# Reading an antibody interface against a bacterial nucleotidyltransferase domain

Our target was a bacterial nucleotidyltransferase domain-containing protein: MALEAPIDIDPRDWADVLRILREQMPGLEVWAFGSHARRAAKPYSDLDLALRTRQPLTLAQLASITDAFETSDLSIRVDVVDWAATSEAFRRIIERDRVVVQAAA

Our starting binder was an antibody Fv: VH: DVKLQESGGGLVQPGGSLKLSCAASGFTFSKYDFSWVRQTPEKRLEWVAYITYRGGKAYYPDTVKGRFTISRDNAKNTLYLQMNSLKEDTAMYYCARISSSPFTGQIMDVWGAGTTVTVSS VL: DIQMTQSPSSLSASLGGKVTITCKASQDIDNDIAWYQHKPGKGPRLLIHYASSLQPGIPSRFSGSGSGRDYSFSISNLEPEDIATYYCLQYEGLDTFGGGTKLEIK

Predicted structure:
Amino acid sequence: MALEAPIDIDPRDWADVLRILREQMPGLEVWAFGSHARRAAKPYSDLDLALRTRQPLTLAQLASITDAFETSDLSIRVDVVDWAATSEAFRRIIERDRVVVQAAA
Amino acid sequence: DVKLQESGGGLVQPGGSLKLSCAASGFTFSKYDFSWVRQTPEKRLEWVAYITYRGGKAYYPDTVKGRFTISRDNAKNTLYLQMNSLKEDTAMYYCARISSSPFTGQIMDVWGAGTTVTVSS
Amino acid sequence: DIQMTQSPSSLSASLGGKVTITCKASQDIDNDIAWYQHKPGKGPRLLIHYASSLQPGIPSRFSGSGSGRDYSFSISNLEPEDIATYYCLQYEGLDTFGGGTKLEIK
């Protein structure tokens, strides 16, 4: 069970997000961005996560984490962004409001 | 070929009920959120319902909350709108698919052609 | 709820010309605005999202701009098929539409 979330999210959803990230991306730094990170989410807003990868994920790796979120009991959709594969322009958008949700190990 | 097709519109008396359907084809229905949007006789567009892709949560504006119920059957690729206690609800009703990504946000990217609901005695 | 004030409510323009439609939001919407084209008998067609991003397959003579509360949508080199009603939609909060702009070709 997680303590209070650093972003605007339902506590049950937060616990599931943390569990999936630890199972799928252990030790990887992960950021939230967008409306949840700004604490401006509407009830059905997607949660946007940036995976702070050093190398692009394989298709299999991306499919695995996507499937984990899709098969979960989360009340909202979680979208993941592969940092290593992201343009410089979009990285600036992510960095503007980013909140660390999983620390590097 | 992505397609949405509404049905179930018609003439109904005040206080009556009507259930609309929206049949989807050409994409994986269960991966998308959906909305219902109506166009009033004054040509205003109004969002009236939103449902998440799992169907576990639904959202409504105050104008229809408690009277309208959005639902979905992912096995049948069909979206529904149950409308009860009808009053100032005459409109063309559209279903819309929500495209979702961190780059685009949540946007109604595909709409049906609509079905007309007329509330009149 | 976020109100969208769309102007003008109607306009008339010549073929080959340019028109501009504006939407003003009651609060900042962080470019979460889309523009739709609506023709009778059809569902609305998404043209532009995120203020200025053109949907695939939409001609480049359609454009959008703006920030904060103030947004614009333009059609250049008007063609007969552009006769339609146009709507903005903000999706930063619960979806709300502008009042629409009916475009006619004179």

Let us begin with the site. The light chain met target Arg38 and Lys42, and both chains gathered around target Tyr44. Heavy-chain CDR-H2 lay along the target stretch from Phe69 to Arg77, while CDR-H3 reached target Asp46 and a hydrophobic patch of Phe33, Val81 and Phe90. Numbering is sequential along each chain.

Nothing here was measured; both the structures and the binding outcomes were computational predictions.

## Candidate 1

We begin with heavy-chain D33S and T52S and light-chain L94V. Asp33 had formed a salt bridge with target Arg77, Thr52 had grazed target Ser75, and Leu94 had rested against target Tyr44. In terms of predicted binding, this was a step backward from the running best, our starting design. Ser33 held no steady contact, and Val94 only brushed Tyr44. The shorter side chains may have left the interface looser.

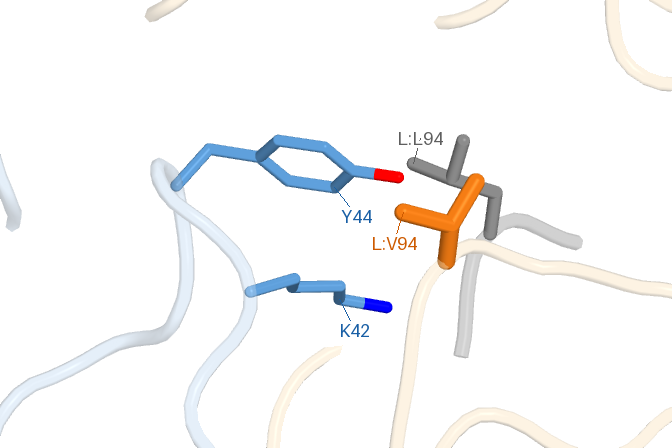
Light-chain L94V beside target Lys42 and Tyr44, with the old side chain gray, the new one orange and target residues blue. These views use one predicted model apiece and draw its polar contacts as dashes; the text goes by what most predictions agree on, which may be fewer bonds.

## Candidate 2

Next came heavy-chain R54I with light-chain L94R and D95I. Arg54 had hydrogen-bonded to the target backbone at Phe69, Glu70, Ser72 and Leu74, while Leu94 met target Tyr44 and Asp95 paired with target Lys42. The predicted affinity trailed that of the running best. Ile54 lay against target Ser75 through Arg77, and both light-chain contacts faded. Isoleucine's side chain cannot donate hydrogen bonds, which plausibly contributed.

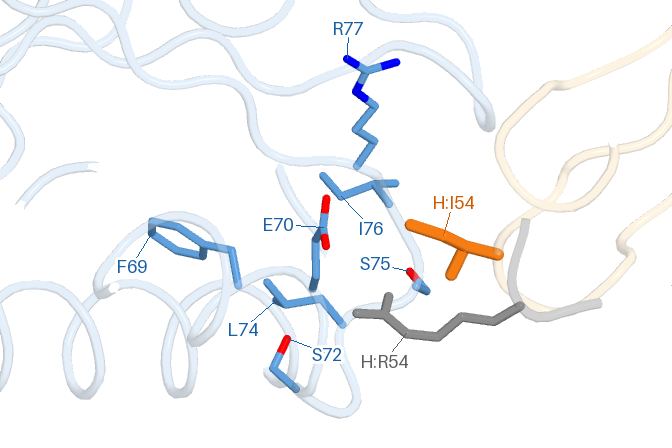
Heavy-chain R54I near target Phe69, Glu70, Ser72 and Leu74 through Arg77.

## Candidate 3

Now consider heavy-chain Y50W and S100G with light-chain E92F. Tyr50 had touched target Tyr44, Ser100 had hydrogen-bonded to target Asp46, and Glu92 had paired with target Arg38. These substitutions were predicted to render the binder far less potent at binding. Trp50 kept Tyr44, Gly100 made only glancing contacts, and Phe92 traded the salt bridge for contact with target Ala40. That trade, or tryptophan's bulk, may have been costly.

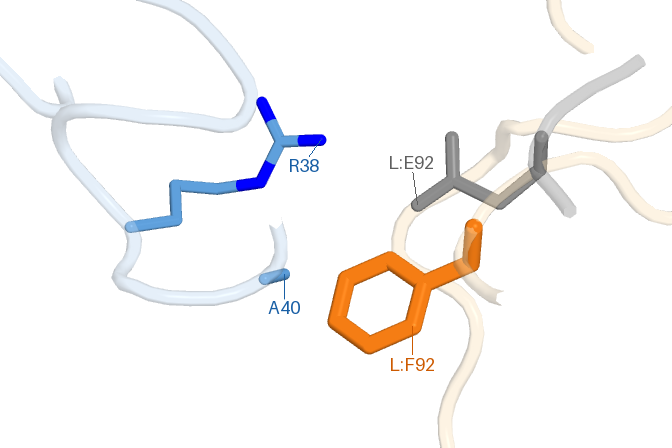
Light-chain E92F with target Arg38 and Ala40.

## Candidate 4

Here heavy-chain Y50W and S100N joined light-chain Y91L. The original residues had engaged target Tyr44, Asp46 and Lys42, respectively. The combination was expected to lower affinity. Trp50 stayed on Tyr44, Asn100 leaned on target Arg77 without bonding to Asp46, and Leu91 kept its backbone bond to Lys42. Tryptophan again came under suspicion, although it was not tested alone.

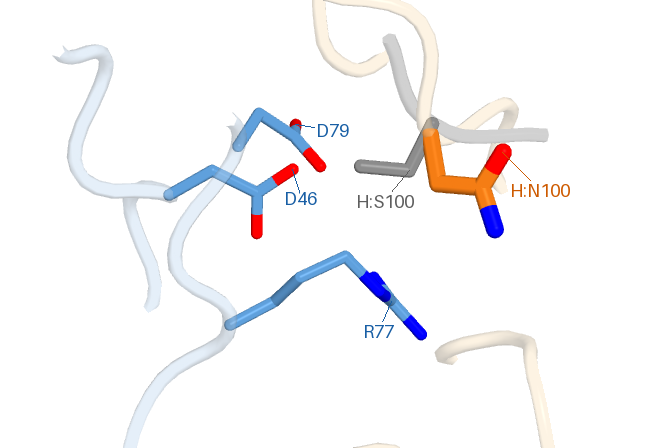
Heavy-chain S100N among target Asp46, Arg77 and Asp79.

## Candidate 5

This candidate combined heavy-chain K31D and R54S with light-chain D95F. Lys31's backbone had bonded to target Arg77, Arg54 had held the target backbone, and Asp95 had paired with target Lys42. With these substitutions, the binder was predicted to bind far less avidly. No reliable arrangement of the complex emerged. We can only speculate that serine fell short of arginine's partners, or that Asp31 repelled target Glu70.

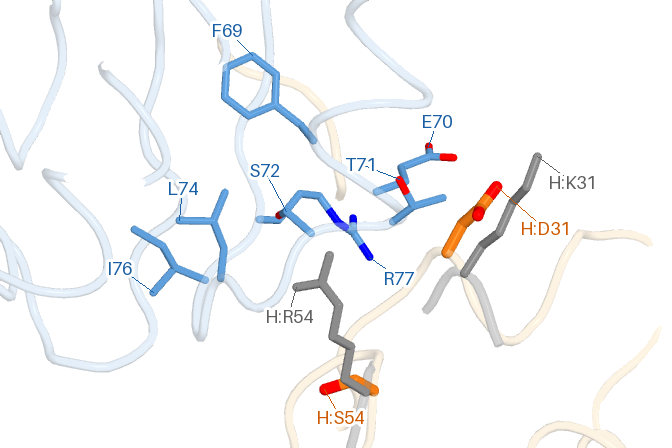
Heavy-chain R54S and K31D with target Phe69 through Ser72, Leu74 and Arg77.

## Candidate 6

Take heavy-chain T52Q on its own. Threonine had made only faint contact with target Ser75. The substitution seemed to enhance computed affinity, and it entered the running best. Gln52 hydrogen-bonded to the Ser75 backbone and lay against target Tyr44, so its extra reach probably let it join both target loops. Neighbouring heavy-chain Tyr53 gained a hydrogen bond to target Glu70, although heavy-chain Asp33 lost its salt bridge.

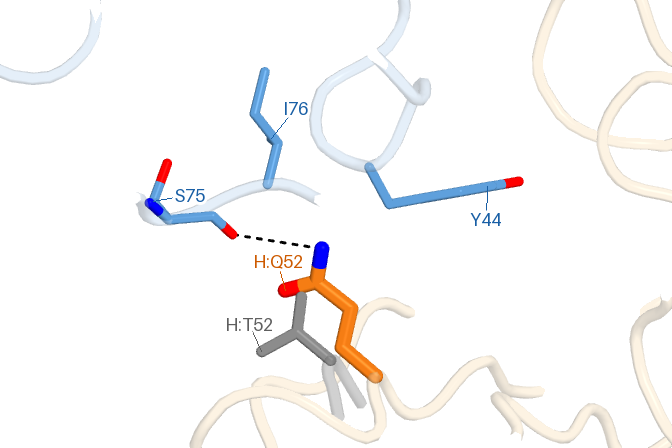
Heavy-chain T52Q with target Tyr44, Ser75 and Ile76.

## Candidate 7

Heavy-chain P102L came with light-chain D32E. Pro102 had nestled against target Phe33, Asp79, Val81 and Phe90, and Asp32 had paired with target Arg38. For modelled binding, this was a step backward from the running best. Glu32 preserved the salt bridge, but Leu102 retained only Val81 and Phe90. Proline's compact, rigid ring probably fitted this patch better.

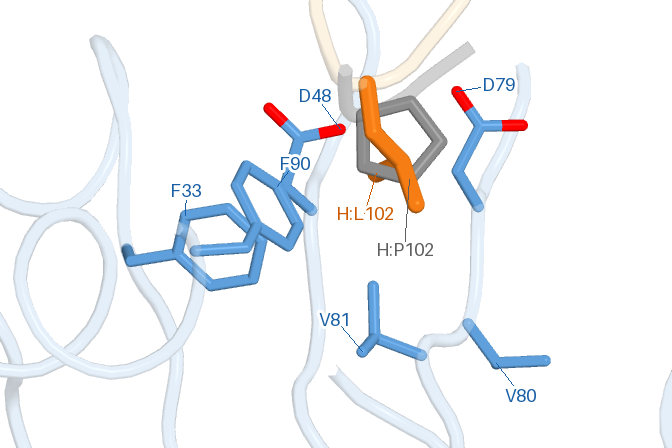
Heavy-chain P102L near target Phe33, Asp79, Val81 and Phe90.

## Candidate 8

Heavy-chain Y50M, S100F and Q106Y arrived together. Tyr50 had met target Tyr44, and Ser100 target Asp46 and Arg77. Gln106 had hydrogen-bonded to the Tyr44 and Asp46 backbone and to the Asp46 side chain. The affinity they were predicted to confer fell far behind that of the running best. The binder could not be placed with confidence, so crowding by the new rings remained only a guess.

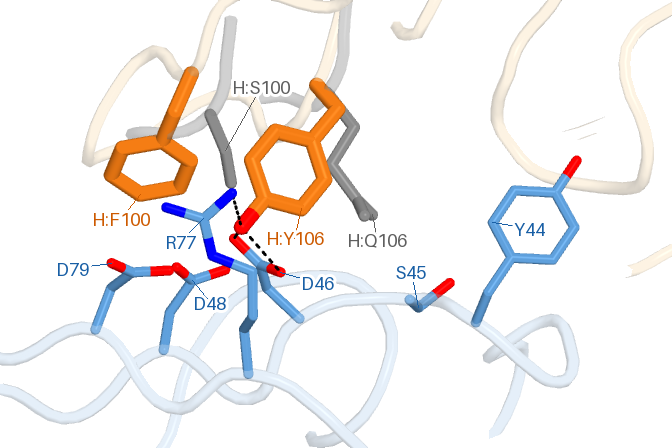
Heavy-chain Q106Y and S100F with target Tyr44, Ser45, Asp46 and Arg77.

## Candidate 9

Heavy-chain Y50N and R54T replaced the ring beside target Tyr44 and the arginine holding the target backbone. In the predictions, they left the binder much less potent at binding than the running best. Asn50 still touched Tyr44, but Thr54 found no lasting partner, and heavy-chain Gln52 and Tyr53 lost contacts too. Arg54 may have anchored this whole stretch of CDR-H2.

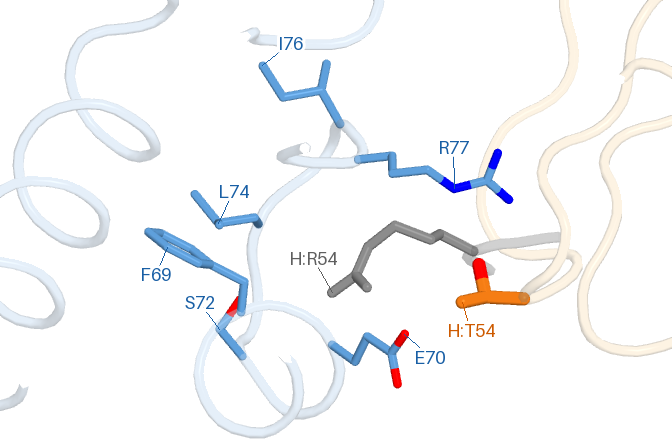
Heavy-chain R54T with target Phe69, Glu70, Ser72, Leu74 and Ile76.

## Candidate 10

What about heavy-chain Y50R, Y59R and S100D? Both tyrosines had contacted target Tyr44, Tyr59 also met target Pro43, and Ser100 had bonded to target Asp46. The set was expected to lower affinity sharply. There was no trustworthy structure to inspect, but an aspartate near target Asp46 and Asp79 might have been repelled, and arginines might have replaced the rings poorly.

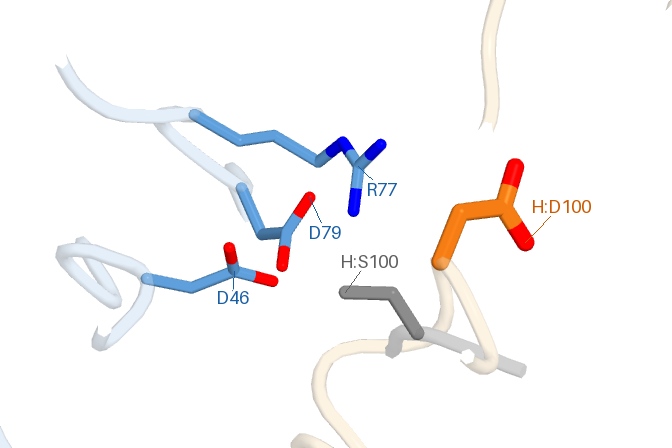
Heavy-chain S100D with target Asp46, Arg77 and Asp79.

## Candidate 11

We turn to light-chain D30Q and L94M. Asp30 had formed salt bridges with target Arg38 and Arg96 while sitting near target Asp97, and Leu94 had touched target Tyr44. With this pair, the modelled binder bound more avidly and became the running best. Gln30 stayed against Arg38 and hydrogen-bonded to Arg96. Met94 met target Lys42 and Tyr44, while light-chain Asp95 lost its salt bridge. A neutral amide may have relieved repulsion from Asp97.

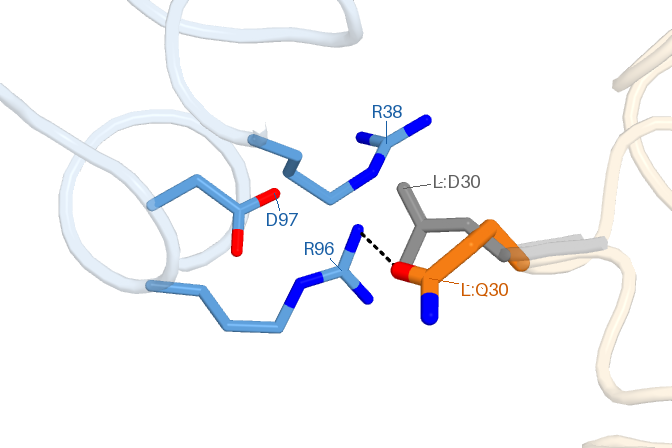
Light-chain D30Q with target Arg38, Arg96 and Asp97.

## Candidate 12

Next were heavy-chain Y53H and S101E. Tyr53 had bonded to target Glu70 and lain against target Arg77, whereas Ser101 had skimmed target Asp46 and Asp79. The pair seemed to diminish predicted affinity. His53 scarcely reached Arg77, Glu101 had no stable partner, and heavy-chain Arg54 lost a salt bridge to Glu70. Either the smaller ring or the added charge near acidic residues could have been responsible.

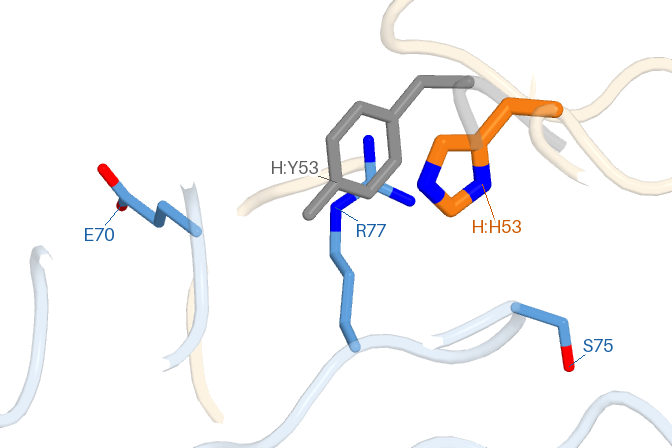
Heavy-chain Y53H with target Glu70, Ser75 and Arg77.

## Candidate 13

Light-chain M94L restored leucine where methionine had touched target Lys42 and Tyr44. In terms of predicted binding, it was neither a gain nor a loss, and the running best kept Met94. Leucine reached the same partners, so either hydrophobic side chain apparently served. Notice what follows: the gain in candidate 11 probably came mainly from light-chain D30Q.

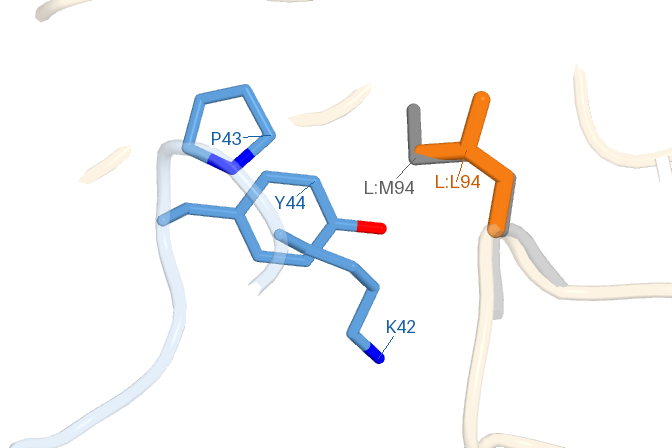
Light-chain M94L with target Lys42, Pro43 and Tyr44.

## Candidate 14

Heavy-chain S100L accompanied light-chain Y91S. Ser100 had bonded to target Asp46 and touched target Arg77, and Tyr91's backbone had bonded to target Lys42. The computed affinity roughly equalled that of the running best, which stayed unchanged. Leu100 kept Arg77, and Ser91 kept the backbone bond. Ser100's hydrogen bond thus looked dispensable, although a regained salt bridge from heavy-chain Asp33 to Arg77 may have compensated.

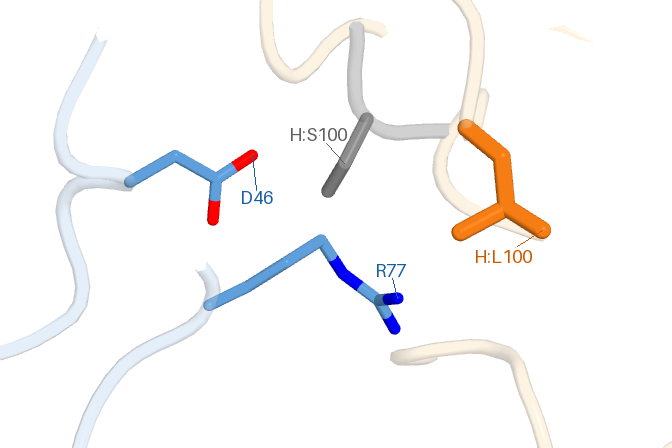
Heavy-chain S100L with target Asp46 and Arg77.

## Candidate 15

Heavy-chain P102G came alone, replacing the ring that had met target Phe33, Asp79 and Val81. It was predicted to make the binder less potent at binding. Gly102 merely grazed target Asp48 and Asp79. Here we can assign the loss to one position, probably because glycine both gave up hydrophobic contact and loosened the loop.

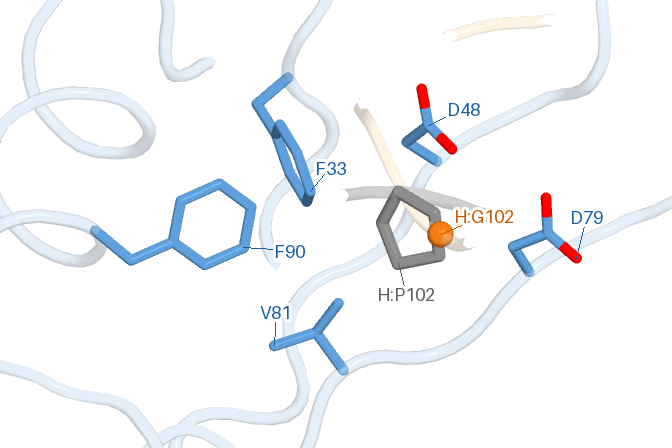
Heavy-chain P102G with target Phe33, Asp48, Asp79, Val81 and Phe90.

## Candidate 16

Consider heavy-chain Y59I and F103L. Tyr59 had lain against target Pro43 and Tyr44, and Phe103 against target Phe90. These substitutions were expected to lower affinity greatly. Both new residues kept the same partners, so their contacts did not explain the drop. Elsewhere, heavy-chain Gln52 left Tyr44 and heavy-chain Tyr53 left target Glu70, perhaps reflecting a shifted fit.

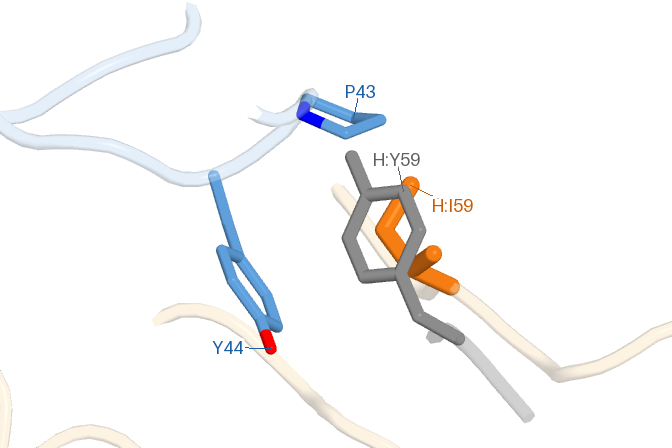
Heavy-chain Y59I with target Pro43 and Tyr44.

## Candidate 17

Heavy-chain G55K and F103R came with light-chain D32V. Gly55 had lacked a steady contact, Phe103 had met target Phe90, and Asp32 now only brushed target Arg38. With this set, the binder was predicted to bind more avidly, and it became the running best. Lys55 hydrogen-bonded to the target Asp73 backbone and rested on target Ser75. Arg103 stayed on Phe90, possibly through a cation–π interaction, while Val32 remained peripheral. Lysine's new contacts offered a plausible explanation, but no substitution was isolated.

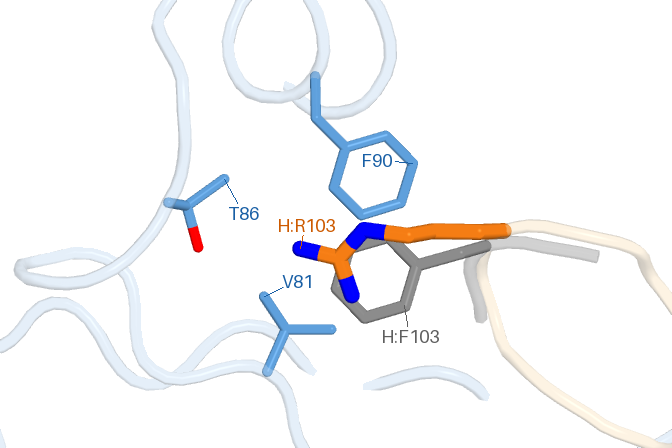
Heavy-chain F103R with target Val81, Thr86 and Phe90.

## Candidate 18

Heavy-chain Y50W, Y53W and K55H came together. Tyr50 had contacted target Tyr44, Tyr53 target Glu70 and Arg77, and Lys55 target Asp73 and Ser75. The combination seemed to diminish modelled affinity severely. Trp50 kept Tyr44, but Trp53 lost Glu70, His55 only skimmed target Leu74, and heavy-chain Arg54 lost its salt bridge. A weakened polar network around CDR-H2 probably contributed.

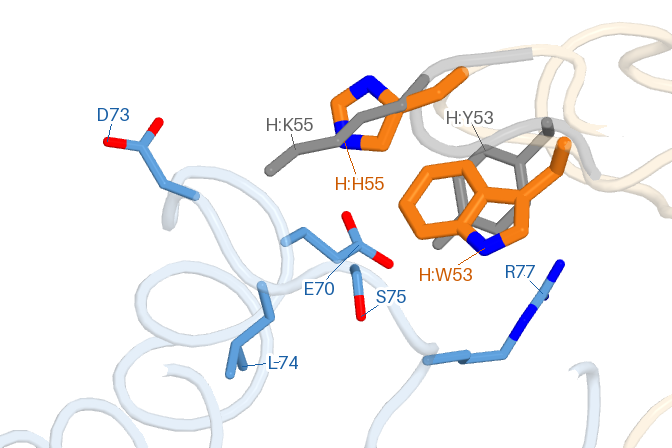
Heavy-chain Y53W and K55H with target Glu70, Asp73, Leu74, Ser75 and Arg77.

## The resulting design and its lessons

The overall best was candidate 17, with far better predicted binding than the start. It carried heavy-chain T52Q, G55K and F103R and light-chain D30Q, D32V and L94M.

Its sequence was: VH: DVKLQESGGGLVQPGGSLKLSCAASGFTFSKYDFSWVRQTPEKRLEWVAYIQYRKGKAYYPDTVKGRFTISRDNAKNTLYLQMNSLKEDTAMYYCARISSSPRTGQIMDVWGAGTTVTVSS VL: DIQMTQSPSSLSASLGGKVTITCKASQDIQNVIAWYQHKPGKGPRLLIHYASSLQPGIPSRFSGSGSGRDYSFSISNLEPEDIATYYCLQYEGMDTFGGGTKLEIK

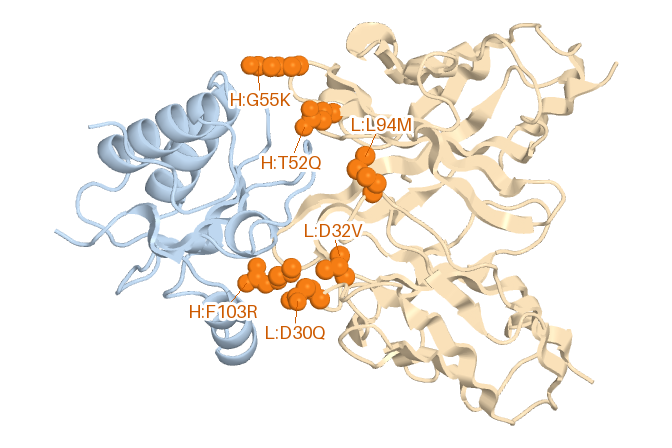
The whole final complex, with the target pale blue, the binder pale orange and side chains that differ from the start as orange spheres.

So what did this target want? Along its stretch from Glu70 to Arg77, the predictions favored long hydrogen-bond donors: heavy-chain Gln52, Arg54 and Lys55 reaching the backbone, with Tyr53 bonding to target Glu70. Around target Tyr44, they favored heavy-chain Tyr50, Tyr59 and Gln106, plus leucine or methionine at light-chain position 94. The hydrophobic patch suited heavy-chain Pro102 and accepted Arg103 beside it. Near target Arg38, the favored design had neutral Gln30 and acidic Glu92 on the light chain.

The predictions argued against replacing heavy-chain Pro102 and, less directly, against shortening heavy-chain Arg54, exchanging the CDR-H2 tyrosines or adding acidic residues near target Asp46 and Asp79. Because most substitutions came in groups, the firmest preferences were glutamine at heavy-chain position 52 and proline at heavy-chain position 102.